The target is a bacterial N-acetyltransferase.

Target sequence: MSSDEITITNNPEKGRYETTVDGKLALLEYRDAGGQRYYTHTEVPPALEGRGIGSRLACAALDEAQAQQLSIVPLCPFVRSYIDRHPEYKPLVKF

Starting nanobody, numbered sequentially along the chain: QVQLVESGGGLVQAGGSLRLSCTASGRTSDIKIMAWFRQAPGKERDRVSAIFDGGTLTWYHDSVKGRFTISRDNAKNTVYLQMNSLKPEDTAVYYCAALAVLDLRRLRLEEYWGQGTQVTVSS

This is the structural model for those sequences.
């Protein structure tokens, strides 16, 4: 999944999956409410674009949601697009 | 703030088709999800299908996959549920719902519901 250069971690205190590459922070924010996880924002600094970092963040977040059988609401357009291309995560989506 | 009006319900024989419509009005720009729910007699309201803004991500309850299709006409602020191969167990009041996001950072959400439209599927 992740390359040797990239480690994705879940920071539950800030409600986000994150990685730092070349000193720059990329993130995928979430909020837990009502038994559901809402994915609200994905941000990859322009200098890191084109390296698949956003997809790795989405993959880490969704793999964890699947492993924990979480119900998810992808309000973030990036995560929605990722799920459309990876339909194995669709059963987790609850509105 | 947001009003939802359903239409298209009715009586249909098993194996038939019906198309439900839900038109949203008011502050529709905040709506991120539109969905169909149904409530059969004596049962709790259950999720049927949903469509996210942008129109590409959809969700279907397993009991309706392959038979029902949700779609959206952004120009008309209208969401459709095409229901094919209807079965008596699809009999229910069908409700349109919308989830509006008022503040993503604080996760301030509002739910809006229509009044429902009856779908009856006879043998």
């Amino acid at each position: 999944m992740s390359s040797d250069e990239i480690t994705i971690t879940n920071n539950p205190e800030k409600g986000r999956y994150e990685t730092t590459v070349d000193g720059k922070l990329a993130l995928l924010e979430y909020r837990d409410a009502g038994g559901q996880r809402y994915y609200t924002h994905t941000e990859v600094p322009p200098a890191l674009e084109g390296r698949g970092i956003g997809s790795r963040l989405a993959c880490a977040a969704l793999d964890e949601a699947q492993a924990q059988q979480l119900s998810i609401v992808p309000l973030c357009p990036f995560v929605r697009s990722y799920i459309d291309r990876h339909p194995e995560y669709k059963p987790l989506v609850k509105f | 703030q947001v009003q939802l009006v359903e239409s298209g319900g009715g009586l249909v024989q098993a194996g038939g088709s019906l198309r439900l419509s839900c038109t949203a009005s008011g502050r529709t720009s905040d709506i991120k999800i539109m969905a169909w729910f149904r409530q059969a007699p004596g049962k709790e309201r259950d999720r049927v299908s949903a469509i996210f803004d942008g129109g590409t991500l959809t969700w279907y309850h397993d009991s309706v996959k392959g038979r029902f299709t949700i779609s959206r006409d952004n120009a008309k602020n209208t969401v459709y549920l095409q229901m094919n191969s209807l079965k008596p167990e699809d009999t229910a009041v069908y409700y349109c719902a919308a989830l509006a996001v008022l503040d993503l950072r604080r996760l301030r959400l509002e739910e809006y519901w229509g009044q429902g439209t009856q779908v009856t599927v006879s043998s």

All structures and binding effects here are computed, not measured.

Round 1 tries I33V+R106E. Binder I33, in CDR1, rests against target F95, while R106, in CDR3, only grazes target R31. Carrying I33→V+R106→E, the binder is predicted to be unchanged in binding, so the starting design remains the current lead. V33 keeps the F95 contact and E106 forms a backbone hydrogen bond with R31, to no net benefit.

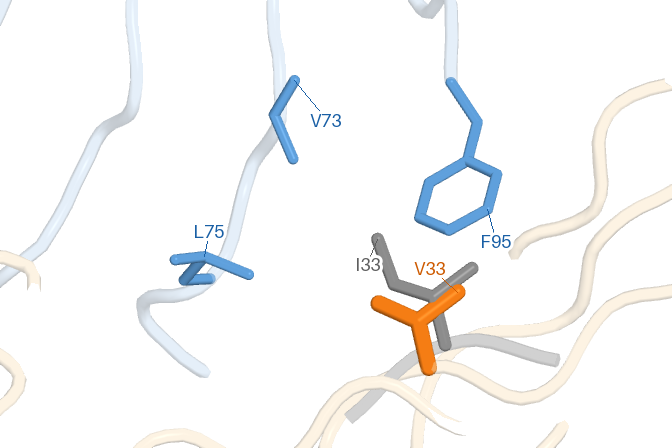
I33→V near target V73, L75 and F95, with the old side chain gray, the new one orange and target residues blue. Here and below, any dashes link polar atoms that lie close in one sampled model; the text counts only contacts that most of the models share.

Round 2 makes D53→N in CDR2, where the aspartate forms a salt bridge with target R80. The variant, set against the current lead, is modelled as an equivalent binder and is set aside. Neutral N53 hardly reaches R80, which suggests the bridge contributes little.

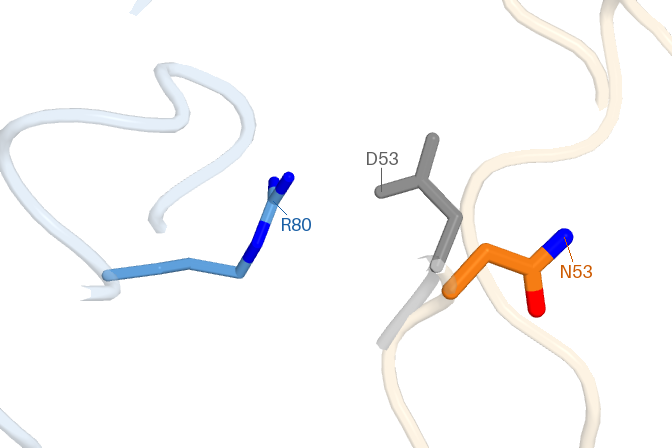
D53→N beside target R80.

Round 3 tests K32→V in CDR1, where the lysine brushes target L75. For this variant, we'd expect stronger binding, and it becomes the current lead. V32 also only brushes L75, but CDR2 engages differently: F52 reaches target V73, D53 makes a backbone hydrogen bond with R80, and T56 hydrogen-bonds to D84. Removing a long, charged side chain beside a leucine may let the binder settle better.

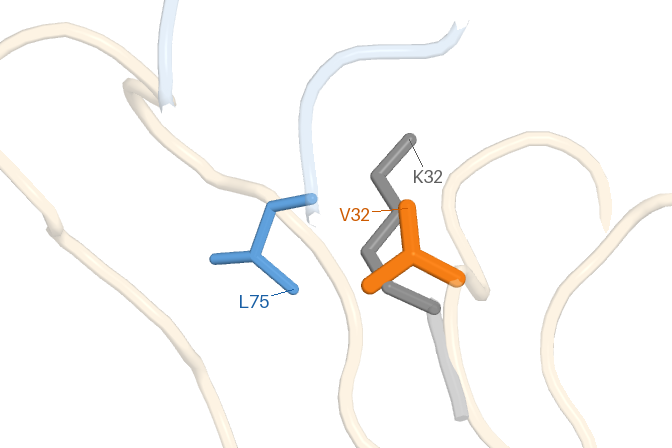
K32→V beside target L75.

Round 4 combines R105→P+R106→S in CDR3. R105 forms a salt bridge with target E29 and lies against H41; R106 has a backbone hydrogen bond with target R31. Predicted affinity, with the current lead as reference, decreases. P105 makes no lasting contact and S106 scarcely meets R31. The lost charge pair is a plausible cause, though proline may also constrain the loop.

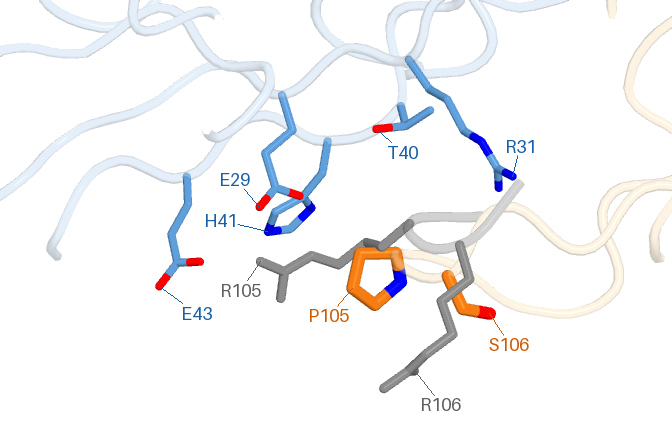
R105→P+R106→S near target E29, R31, H41 and E43.

Round 5 tries I33→V alone, with the isoleucine now touching both target L75 and F95. The change is predicted to weaken binding. Valine, one carbon shorter, keeps F95 but loses L75, and binder W59 also comes off F95. The extra reach of isoleucine seems useful in this lead.

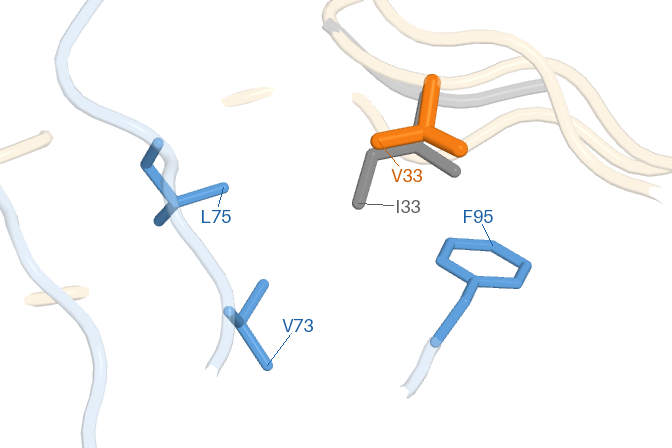
I33→V near target V73, L75 and F95.

Round 6 pairs D53→P+L107→I. D53 has its backbone hydrogen bond with target R80, and L107, in CDR3, sits against target R31 and Y38. The prediction flags a large affinity loss. P53 touches R80 without the hydrogen bond, and I107 trades Y38 for T40. Both residues restrict the backbone more than their predecessors, so either could be responsible.

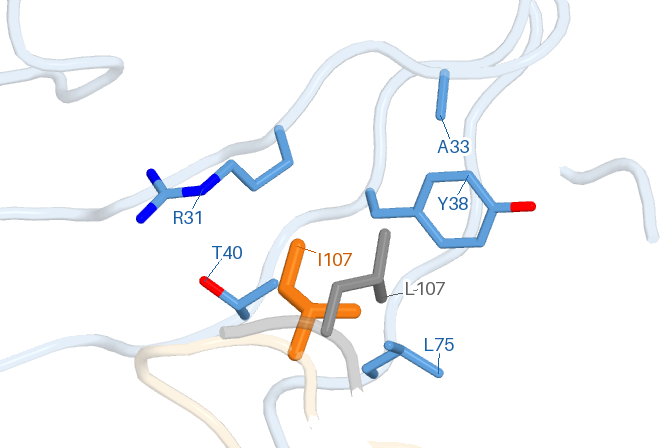
L107→I near target R31, Y38 and T40.

Round 7 tries L57→V+L107→G. L57, in CDR2, spans target P74, R80, K90 and V93, while L107 covers R31 and Y38. With both changes, the binder is predicted to be impaired in binding. V57 retains only V93, and G107 barely reaches R31. Shrinking both side chains probably leaves too little surface buried.

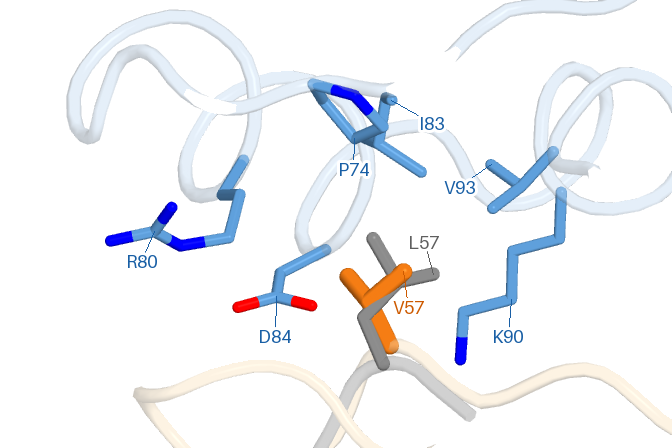
L57→V near target P74, R80, K90 and V93.

Round 8 makes I33→P+R106→L, replacing the residue against target L75 and F95 and the one hydrogen-bonded to R31. This variant is modelled as a weaker binder than the current lead. P33 loses L75, as valine did, and L106 loses the hydrogen bond. Framework residues F37 and R47 also slip off F95, hinting that the pocket around it is disturbed.

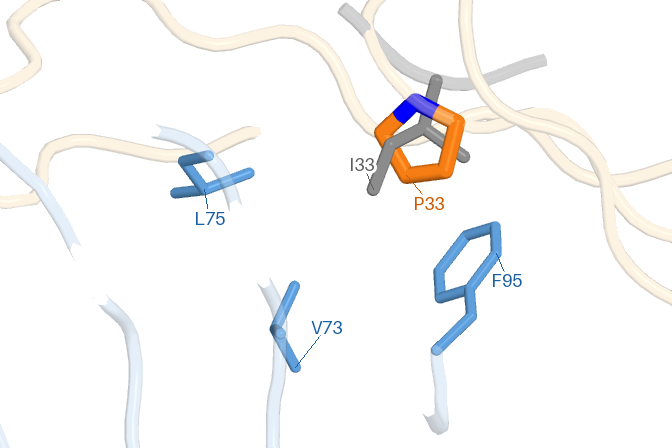
I33→P near target V73, L75 and F95.

Round 9 tests R106→E+L107→M, at the positions that hydrogen-bond to target R31 and lie against R31 and Y38. We'd expect binding to be stronger than the current lead's, and the variant takes over. E106 keeps the backbone bond and adds a salt bridge with R31, while M107 holds the leucine's contacts and adds T40. Opposite charge and a flexible hydrophobic chain both appear to suit this patch, but their shares cannot be separated.

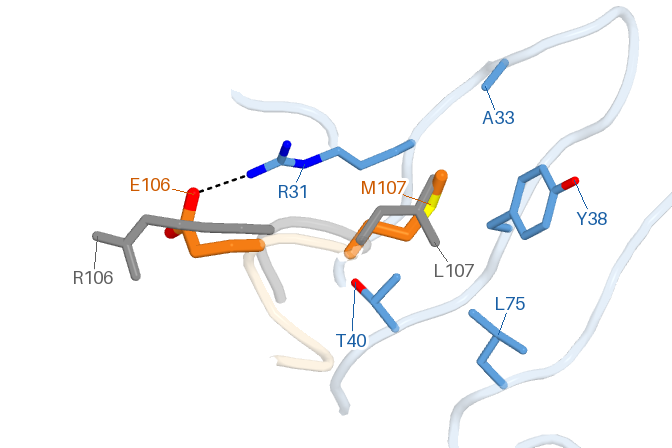
R106→E+L107→M near target R31, Y38 and T40.

Round 10 combines R108→L+E110→A, at CDR3 positions with no persistent target contact. Computed affinity decreases relative to the current lead. Neither new residue engages the target, yet the bridge from E106 to target R31 and the contact from L109 to target L75 disappear. The effect may travel through the loop's shape.

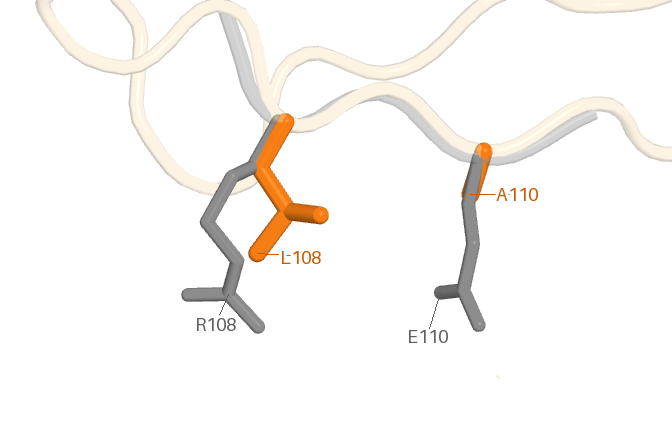
R108→L+E110→A, with no target residue close enough to draw.

Round 11 tries L102→I+E110→A, again at CDR3 positions that stay clear of the target. The pair is predicted to improve binding and becomes the current lead. Both positions remain out of contact, but V32 now rests on target L75 and L57 on R80, while L109 leaves L75. The gain looks indirect, and the contacts do not show which change produces it.

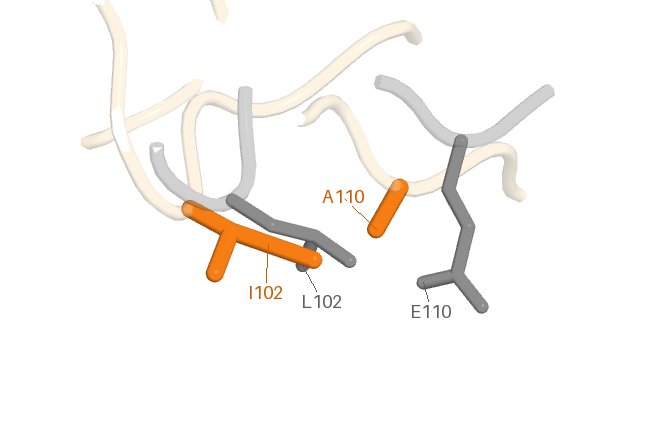
L102→I+E110→A, with no target residue close enough to draw.

Round 12 makes L104→V+R105→N. L104, in CDR3, lies against target T40 and L75. R105 now bridges to both target E29 and E43, has a backbone hydrogen bond with R31 and touches H41. The model flags a steep drop in affinity. Neither shorter residue keeps a stable contact, and the E106 salt bridge goes too, suggesting that this stretch anchors CDR3.

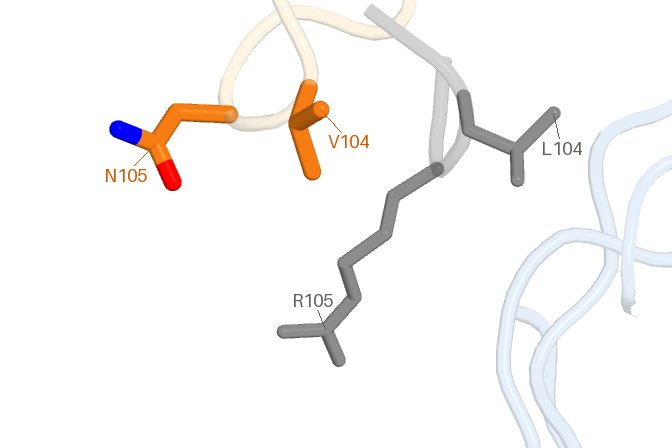
L104→V+R105→N, with the old binder laid onto the new pose and no target residue close enough to draw.

Round 13 pairs A35→G+E106→D. A35, in CDR1, touches target F95, and E106 bridges to target R31. Carrying these changes, the binder is predicted to be greatly impaired. G35 nearly loses F95, and D106 makes a backbone hydrogen bond with R31 but no salt bridge. Each change removes a single carbon, so exact reach seems to matter at one site or both.

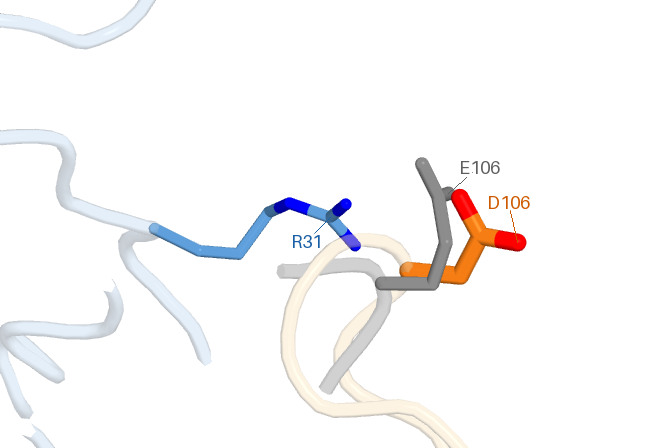
E106→D beside target R31.

Round 14 tests R108→L alone, at a position still away from the target. The variant is computed to be an equivalent binder, and the current lead stays. L108 makes no lasting contact either. The change is tolerated here, so the loss in round 10 cannot simply be blamed on it.

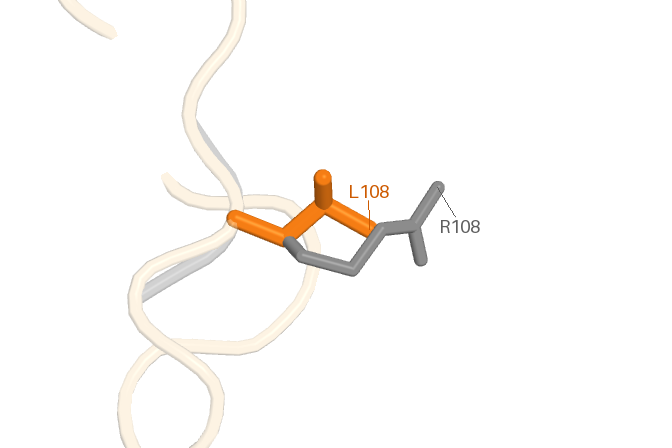
R108→L, with no target residue close enough to draw.

Round 15 tries L57→I+R105→L. L57 touches target R80, I83 and K90, and R105 holds its bridges to target E29 and E43. We'd expect much weaker binding than the current lead's. I57 keeps R80 and I83 and swaps K90 for V93, whereas L105 only skims E29 and R31. Leucine cannot pair with glutamates, making position 105 the likelier culprit.

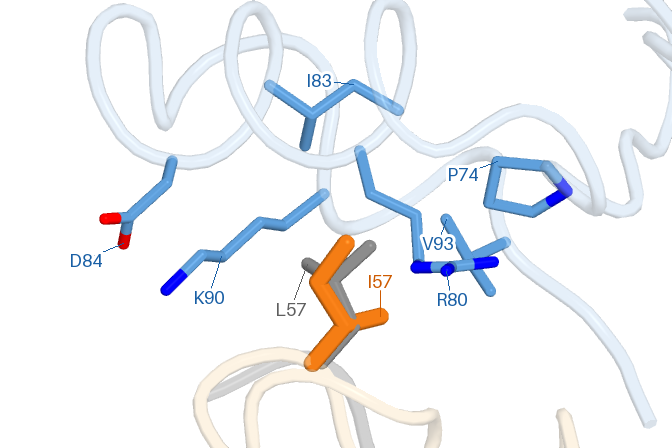
L57→I near target R80, I83, K90 and V93.

Round 16 combines T56→I+R105→N. T56 hydrogen-bonds to target D84 and K90, while R105 pairs with E29 and E43. Predicted affinity falls sharply. I56 touches D84 but has no hydroxyl to bond with, and N105 keeps only the backbone bond to R31. Losing polar partners at both sites probably accounts for the drop.

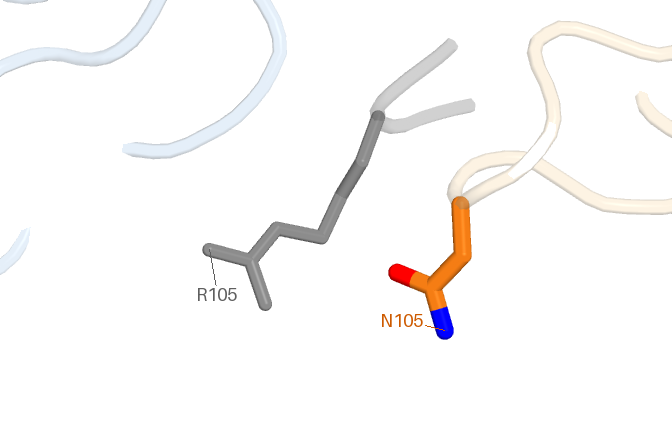
R105→N, with the old binder laid onto the new pose and no target residue close enough to draw.

Round 17 makes T56→E+R105→L, replacing the same partners of target D84 and K90 and of E29 and E43. The pair is predicted to weaken binding severely. E56 puts a negative charge next to D84, and L105 retains only H41. Repulsion may compound the loss of the salt bridges.

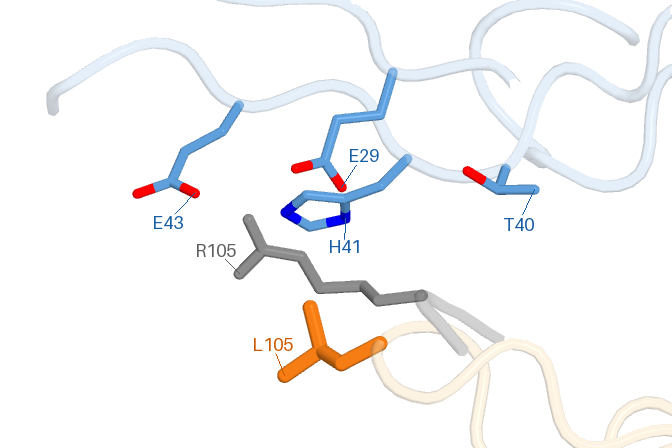
R105→L near target E29, H41 and E43.

Round 18 tests W59→F in CDR2, where the tryptophan lies against target K94 and F95. The prediction flags an affinity loss, so the current lead stays. F59 shifts to K90 and V93, binder A50 leaves F95, and T56 loses its bond to D84. The larger ring seems necessary to hold this arrangement.

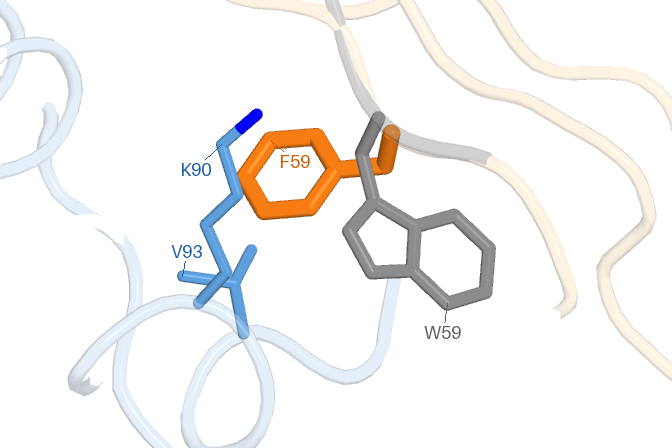
W59→F near target K90 and V93, with the old binder laid onto the new pose.

The best design comes from round 11 and carries K32→V+L102→I+R106→E+L107→M+E110→A. It is predicted to bind far better than the start, and its interface is modelled with confidence.

Final sequence: QVQLVESGGGLVQAGGSLRLSCTASGRTSDIVIMAWFRQAPGKERDRVSAIFDGGTLTWYHDSVKGRFTISRDNAKNTVYLQMNSLKPEDTAVYYCAALAVIDLREMRLAEYWGQGTQVTVSS

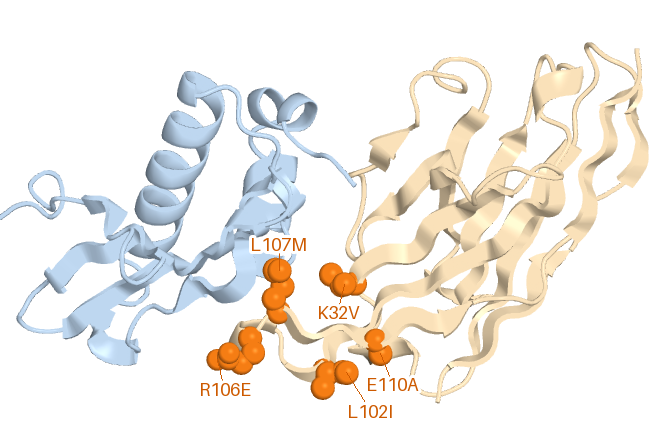
The whole final complex, target pale blue and binder pale orange, with side chains that differ from the start as orange spheres.

The predictions favor enclosing target F95 with binder I33, A35, F37, R47, A50 and W59, and keeping the side chains at 33 and 59 large. Around target L75, they favor hydrophobic V32, L104 and M107, the last also covering R31, Y38 and T40. In CDR2, F52 and L57 supply bulk near target R80, and T56 offers a hydroxyl to D84 and K90, while the charge at 53 appears dispensable.

In CDR3, they favor long, complementary charges: R105 for target E29 and E43, and E106 for target R31. Every variant lacking R105 fares worse, although each carries a second change. The predictions argue against shortening contact side chains, introducing proline at the interface or placing an acid beside target D84. Loop positions that never touch the target can still shift predicted binding either way, so they are best judged in the context of the whole design.